# Designing a minibinder for an HPt domain-containing protein

The target is an HPt domain-containing protein from a Flavobacteriales bacterium.

Target sequence: MPQRHTDLSTLDRLFKGNRAQVVQWVQLYLEEAPGLFQRVEACLAKGDTDGLRAAAHELRPQAHYLGSARMLELLGLIGNCAGRAGASACTVAVGELLELGRRITAELKADVLGG

Starting binder: MTDEEKREKLRKLRRDGMYYVDGEDDEEALNKAREAVEKLKDDEDELVRSMAQYVLKMIEEKLREVERERRRR

Computed backbone of the complex, before any changes:
Amino acid sequence: MPQRHTDLSTLDRLFKGNRAQVVQWVQLYLEEAPGLFQRVEACLAKGDTDGLRAAAHELRPQAHYLGSARMLELLGLIGNCAGRAGASACTVAVGELLELGRRITAELKADVLGG
Amino acid sequence: MTDEEKREKLRKLRRDGMYYVDGEDDEEALNKAREAVEKLKDDEDELVRSMAQYVLKMIEEKLREVERERRRR
Repeated sequence: MPQRHTDLSTLDRLFKGNRAQVVQWVQLYLEEAPGLFQRVEACLAKGDTDGLRAAAHELRPQAHYLGSARMLELLGLIGNCAGRAGASACTVAVGELLELGRRITAELKADVLGG
Repeated sequence: MTDEEKREKLRKLRRDGMYYVDGEDDEEALNKAREAVEKLKDDEDELVRSMAQYVLKMIEEKLREVERERRRR
């Protein structure tokens, strides 16, 4: 059984149980998130500390609405380590974030968009 | 409203909602976010309206929390 990485209760509360609106929100996330994850990866590769912090910051609300405590944790680690020690210090946390992002995308496609 | 306009409004709402997630204590920043979100609470798009109402509620709750902490100082 696949492990759940999201808890959509926040979106359910936000949209007062209107499932069609939750689906629309998730579709917009799936359209926007790949670009944000690509920026995280590119900023790490370039050593672009400011860009990495900005991309992680933009992902934090997504993690909140998706109910992913682990994603929020990783984004916080990236923000702190980039600020203290620069982008290259964040290699492990970024790798874990990118893998989690892939798993969340698959989960949302199967559970929210899939039949 | 175009799909690009809807996306921009939702990006703005996601950023302004960050204040309660990040524990923002700056009343000026919170009030600026509130004013921006209030413009969207009556938006023609149902998704934008719902998000704006939620974000506005959270900002207002955070403002009350910040006011209480200021009084204790």

All structures here are predicted, and the binding outcomes are computed from their interfaces rather than measured.

## 1. L10N and Q53M

Q: What happens with L10N in the binder's first helix and Q53M in its third?

A: The pair is predicted to impair binding, and the mutant cannot be placed reliably on the target. In the starting design, L10 rests against target L28, while Q53 has no lasting contact. Polar asparagine may suit that hydrophobic neighbor poorly, though neither substitution is tested alone.

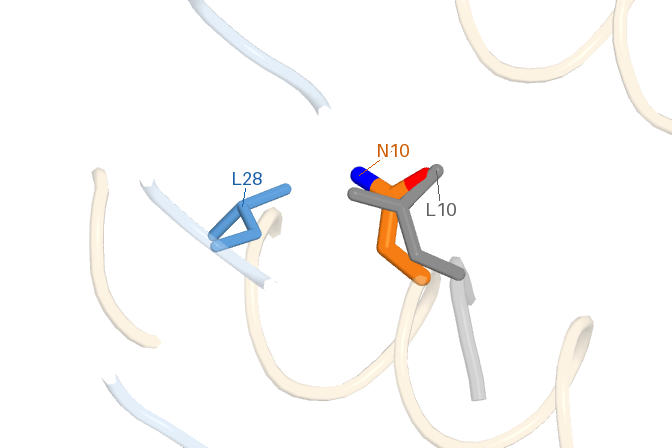
L10N beside target L28, with the old side chain gray, the new one orange and target residues blue. The close-ups each come from a single predicted structure, whose polar contacts are dashed; only those that persist from model to model count as bonds in the text.

## 2. K6R, D22Y and Y54I

Q: How do first-helix K6R and D22Y fare with third-helix Y54I?

A: They give a predicted loss, with an uncertain binding position. Originally, K6 hydrogen-bonds to target Q24, D22 forms a salt bridge with target R60, and Y54 lies against target L14 and Y65. Removing the charge or the ring could each be costly.

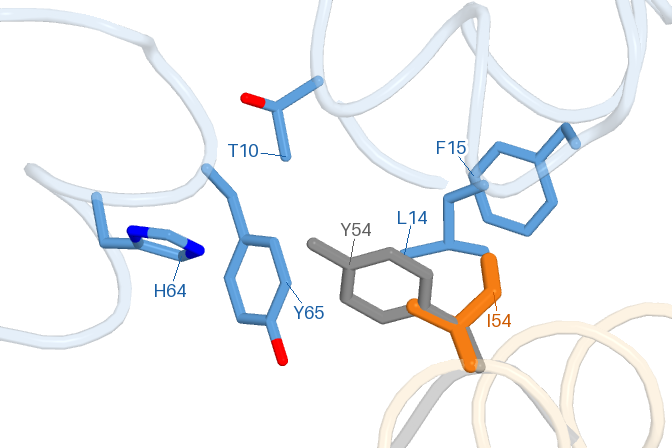
Y54I, overlaid on the earlier design's pose, with target L14, H64 and Y65.

## 3. M18L and Y20N

Q: What comes of M18L and Y20N, both in the first helix?

A: Predicted affinity holds steady. Leucine at 18 keeps target P61 and trades R60 for Y65. N20 loses the tyrosine's packing and hydrogen bond with target H64, while binder Y19 reaches target H57 and E58. These shifts may cancel out, and neither substitution is kept.

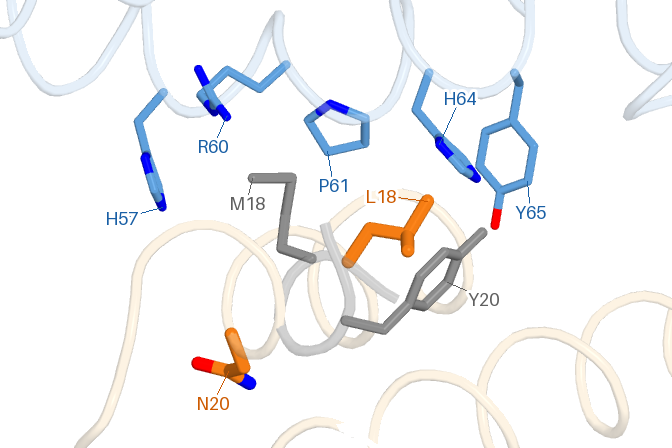
M18L and Y20N near target R60, P61, H64 and Y65.

## 4. M18S

Q: What does M18S do alone?

A: It scores level with the starting design and is set aside. Serine still touches target P61 and swaps packing on R60 for a hydrogen bond to H57, while binder Y20 loses its bond to target H64. A long hydrophobic side chain seems unnecessary at 18.

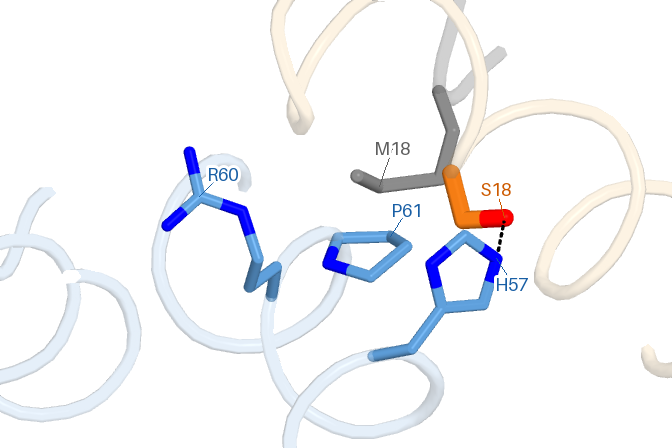
M18S with target H57, R60 and P61.

## 5. V21I and Y54M

Q: And V21I in the first helix with Y54M in the third?

A: This mutant is expected to be a weaker binder, and no dependable complex emerges. The original V21 touches target H64. Flexible methionine may be a poor stand-in for Y54's flat ring against target L14 and Y65, but V21I could also contribute.

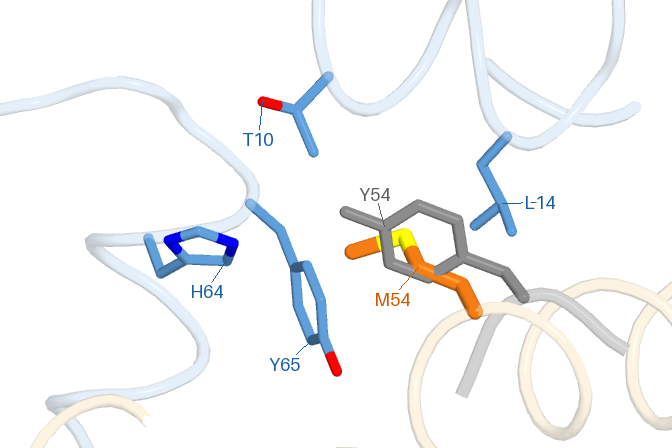
Y54M with target T10, L14, H64 and Y65.

## 6. L47M and V55T

Q: How does the third helix respond to L47M and V55T?

A: The result is a predicted gain, making this the best design so far. Methionine keeps leucine's contacts with target F15, Q21 and Q24 and also reaches W25. Where valine only grazes target Y65, threonine hydrogen-bonds to it, and binder Y54 gains a bond to target H64. Longer reach and the added hydroxyl may both help.

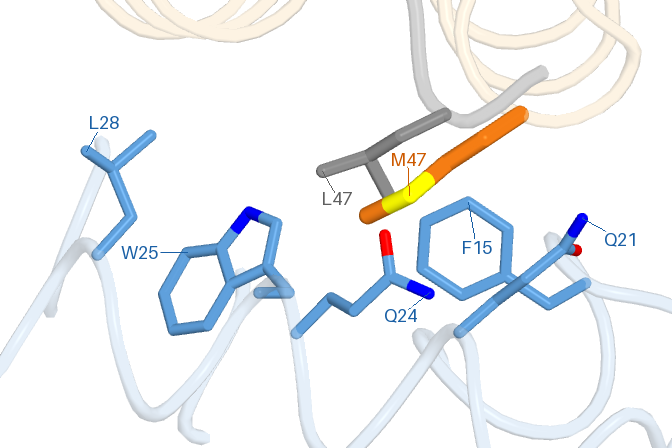
L47M among target F15, Q21, Q24, W25 and L28.

## 7. D3M and D16Y

Q: What follows from replacing two first-helix aspartates, with D3M and D16Y?

A: Predicted affinity increases, and both carry forward. Neither position holds a contact with the target before or after, and binder T55 even loses its bond to target Y65. The contacts leave this gain unexplained.

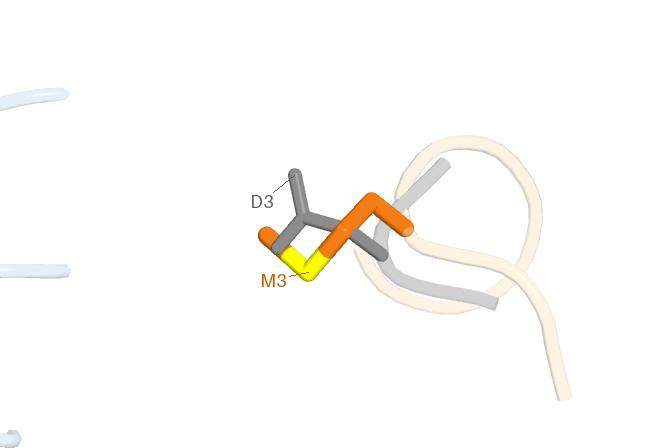
D3M, with no target residue close enough to draw.

## 8. G17L, M18S and E24S

Q: What about first-helix G17L and M18S, with E24S in the following loop?

A: The mutant scores above the best design so far and replaces it. Glycine only brushes target P61, whereas leucine packs against P61 and Y65. S18 keeps target P61, binder position 24 stays off the interface, and binder M47 gains a backbone hydrogen bond with target Q21. Since M18S alone is neutral in mutant 4, leucine filling a gap is a plausible but unisolated cause.

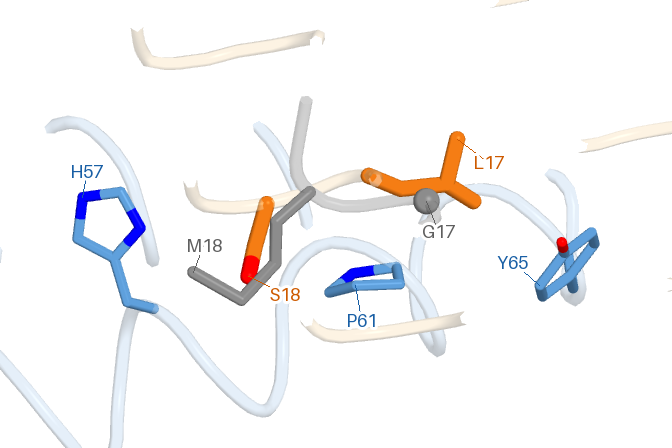
G17L and M18S with target H57, P61 and Y65.

## 9. S18E

Q: What is the effect of S18E in the first helix?

A: Predicted affinity decreases sharply. Glutamate keeps target P61 and adds a hydrogen bond to H57, but binder M47 loses its backbone bond with target Q21. Methionine, leucine and serine are all tolerated at 18, so the problem may be negative charge near target E58.

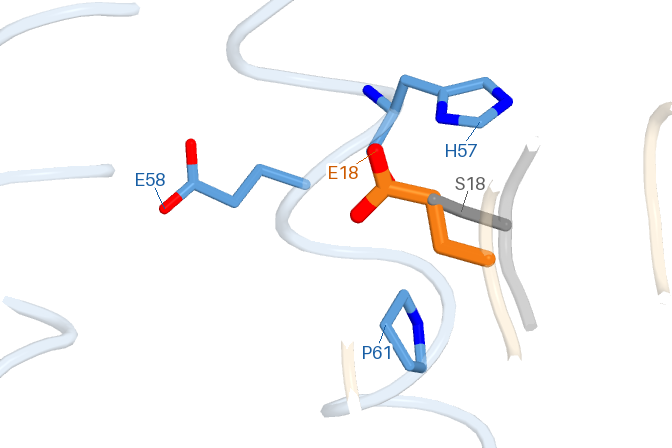
S18E with target H57, E58 and P61.

## 10. M47A

Q: What happens with M47A in the third helix?

A: It brings a large predicted loss. Alanine still touches target F15 and Q21 but no longer reaches Q24, W25 or L28, and the backbone bond with Q21 disappears. This hollow appears to need a long nonpolar side chain.

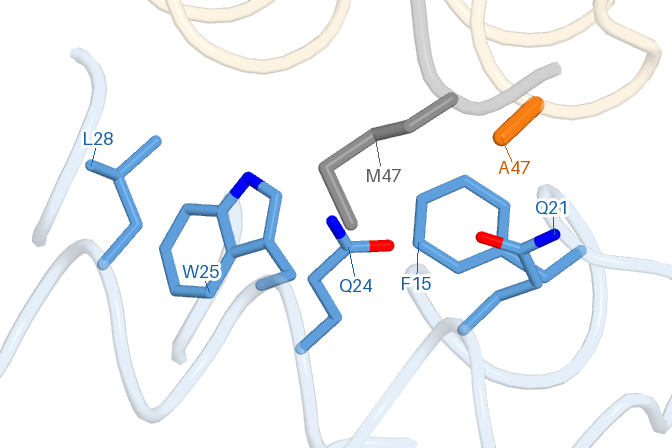
M47A among target F15, Q21, Q24, W25 and L28.

## 11. R7L and R14A

Q: How do R7L and R14A, in the first helix, compare?

A: Predicted binding is about unchanged, and the arginines stay. R7's salt bridge with target E31 gives way to leucine packing on L28 and E32. A14 keeps target P61 but loses Q62 and the salt bridge with E32. These bridges may be worth little, or the new packing may compensate.

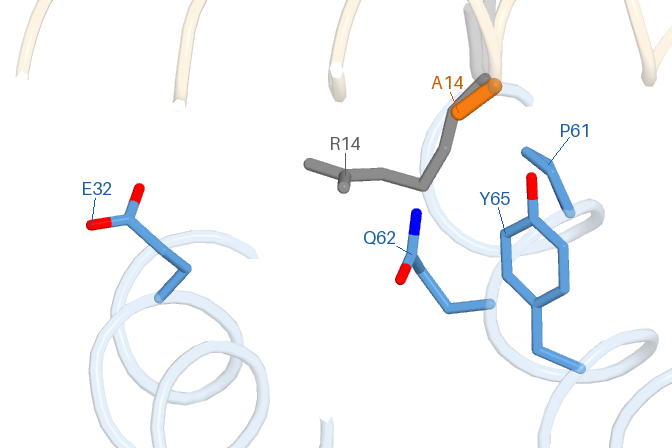
R14A with target E32, P61, Q62 and Y65.

## 12. L10I and E46K

Q: Where does first-helix L10I lead when paired with third-helix E46K?

A: The pair scores below the best design so far. Isoleucine makes fuller contact with target L28, but lysine pulls back from target Q21, which also loses its bond with binder M47. A looser hold around Q21 may matter, though the two effects cannot be separated.

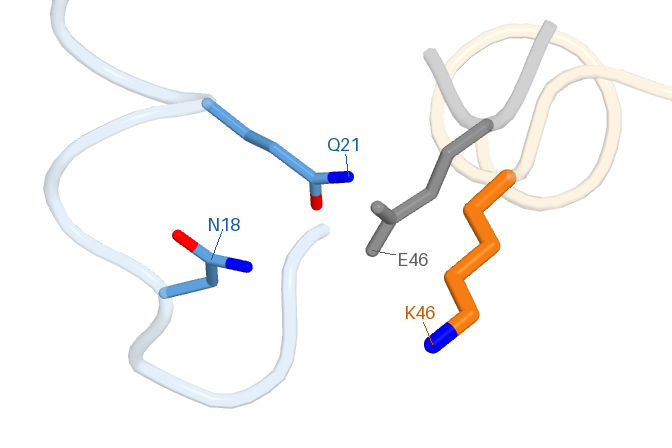
E46K near target N18 and Q21.

## 13. K32R

Q: What does K32R do in the binder's second helix?

A: It is predicted to improve binding and becomes the best design so far. Both side chains are positive and neither stays in touch with the target, so the interface offers no explanation.

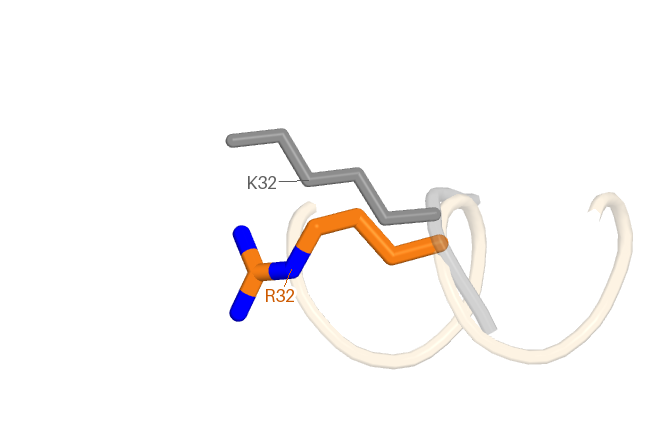
K32R, with no target residue near enough to show.

## 14. R7K and Y54H

Q: How does first-helix R7K fare with third-helix Y54H?

A: The mutant is expected to be a much weaker binder. Lysine preserves the packing on target L28 and the salt bridge with E31. Histidine keeps target L14 and Y65, but loses T10 and hydrogen-bonds to Y65 instead of H64. Binder L17 and V21 also lose target H64, so suspicion falls on Y54H.

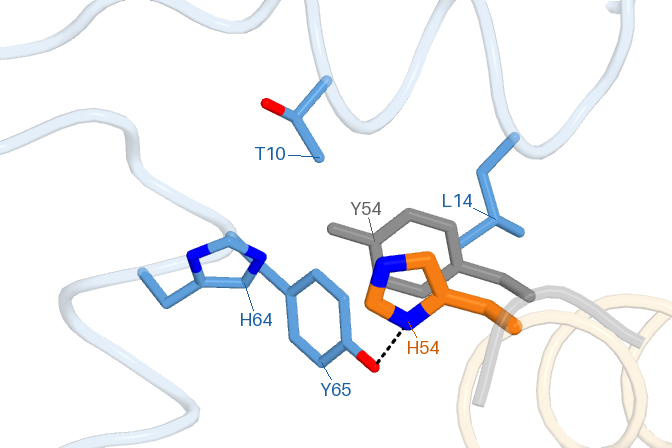
Y54H, made alongside R7K, with target T10, L14, H64 and Y65.

## 15. Y54H

Q: What does Y54H do by itself?

A: It scores far below the best design so far. Again histidine misses target T10, binder L17 and V21 leave target H64, and V21 leaves target R60. The smaller, more polar ring probably fills this site less well than tyrosine.

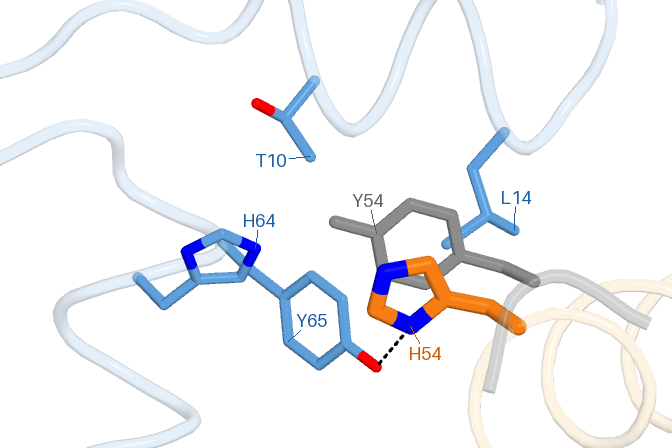
Y54H alone, with target T10, L14, H64 and Y65.

## 16. E4A, Y54H and I59L

Q: What if Y54H comes with first-helix E4A and third-helix I59L?

A: There is a predicted loss, milder than with Y54H alone. Binder positions 4 and 59 remain off the interface. This time histidine keeps the hydrogen bond to target H64 but still misses T10, suggesting that tyrosine's bulk matters beyond that bond.

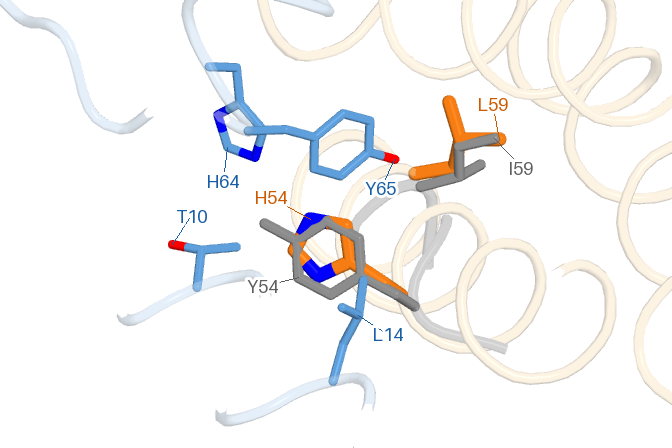
Y54H and I59L, with target T10, L14, H64 and Y65.

## 17. E46L and S50Q

Q: What comes of E46L and S50Q in the third helix?

A: Predicted affinity is essentially the same, and neither is adopted. Leucine packs against target Q21, which glutamate only skims, and glutamine touches target F15 as serine does. Binder M47 loses its backbone bond with target Q21, so that bond alone is unlikely to explain earlier losses.

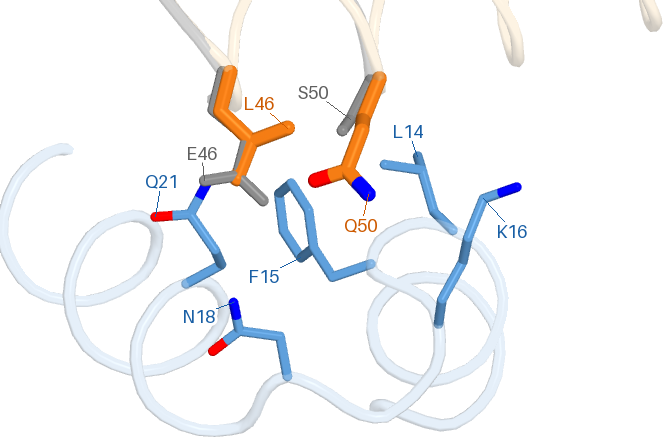
E46L and S50Q near target F15, N18 and Q21.

## 18. R7K

Q: What does first-helix R7K do alone?

A: It scores on a par with the best design so far and is not kept. Lysine, also long and positive, reproduces arginine's contacts with target L28 and E31. This supports Y54H as the cause of mutant 14's predicted loss.

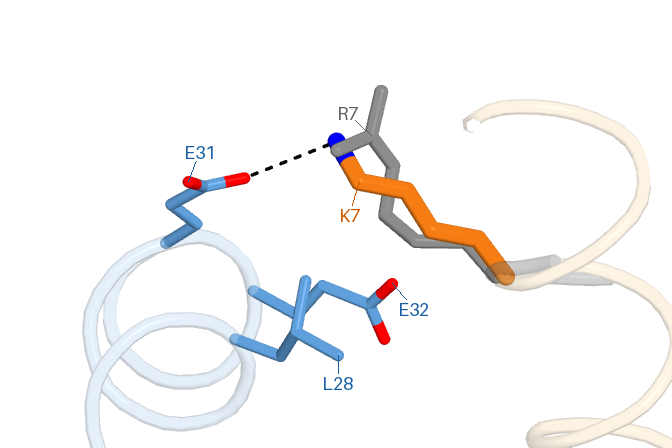
R7K with target L28, E31 and E32.

## What the predictions favor

The best design overall is mutant 13, carrying D3M, D16Y, G17L, M18S, E24S, K32R, L47M and V55T. It has a confidently modelled interface and is predicted to bind far better than the start.

Final binder: MTMEEKREKLRKLRRYLSYYVDGSDDEEALNRAREAVEKLKDDEDEMVRSMAQYTLKMIEEKLREVERERRRR

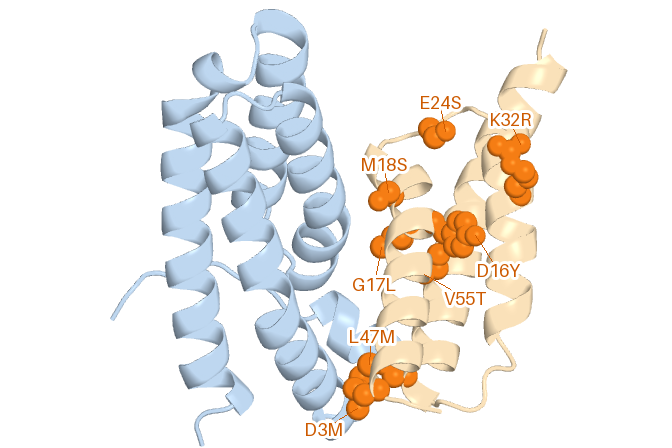
The final complex, with the target pale blue, the binder pale orange and substituted side chains as orange spheres.

The predictions favor bulky side chains on the binder's third helix: a long nonpolar residue such as M47 against target F15, Q21, Q24 and W25, and tyrosine at 54 against target T10, L14, H64 and Y65. Binder M51, never varied, packs between them. On the first helix, leucine at 17 appears to suit target H64 and Y65, and V21 covers target R60 and H64.

Polar contacts complete the interface: binder K6 with target Q24, binder D22 with target H57 and R60, and binder R7, R11 and R14 with target E31 and E32. R7 and R14 appear replaceable.

The clearest things to avoid are alanine at binder position 47, histidine at 54 and glutamate at 18, where uncharged side chains are tolerated.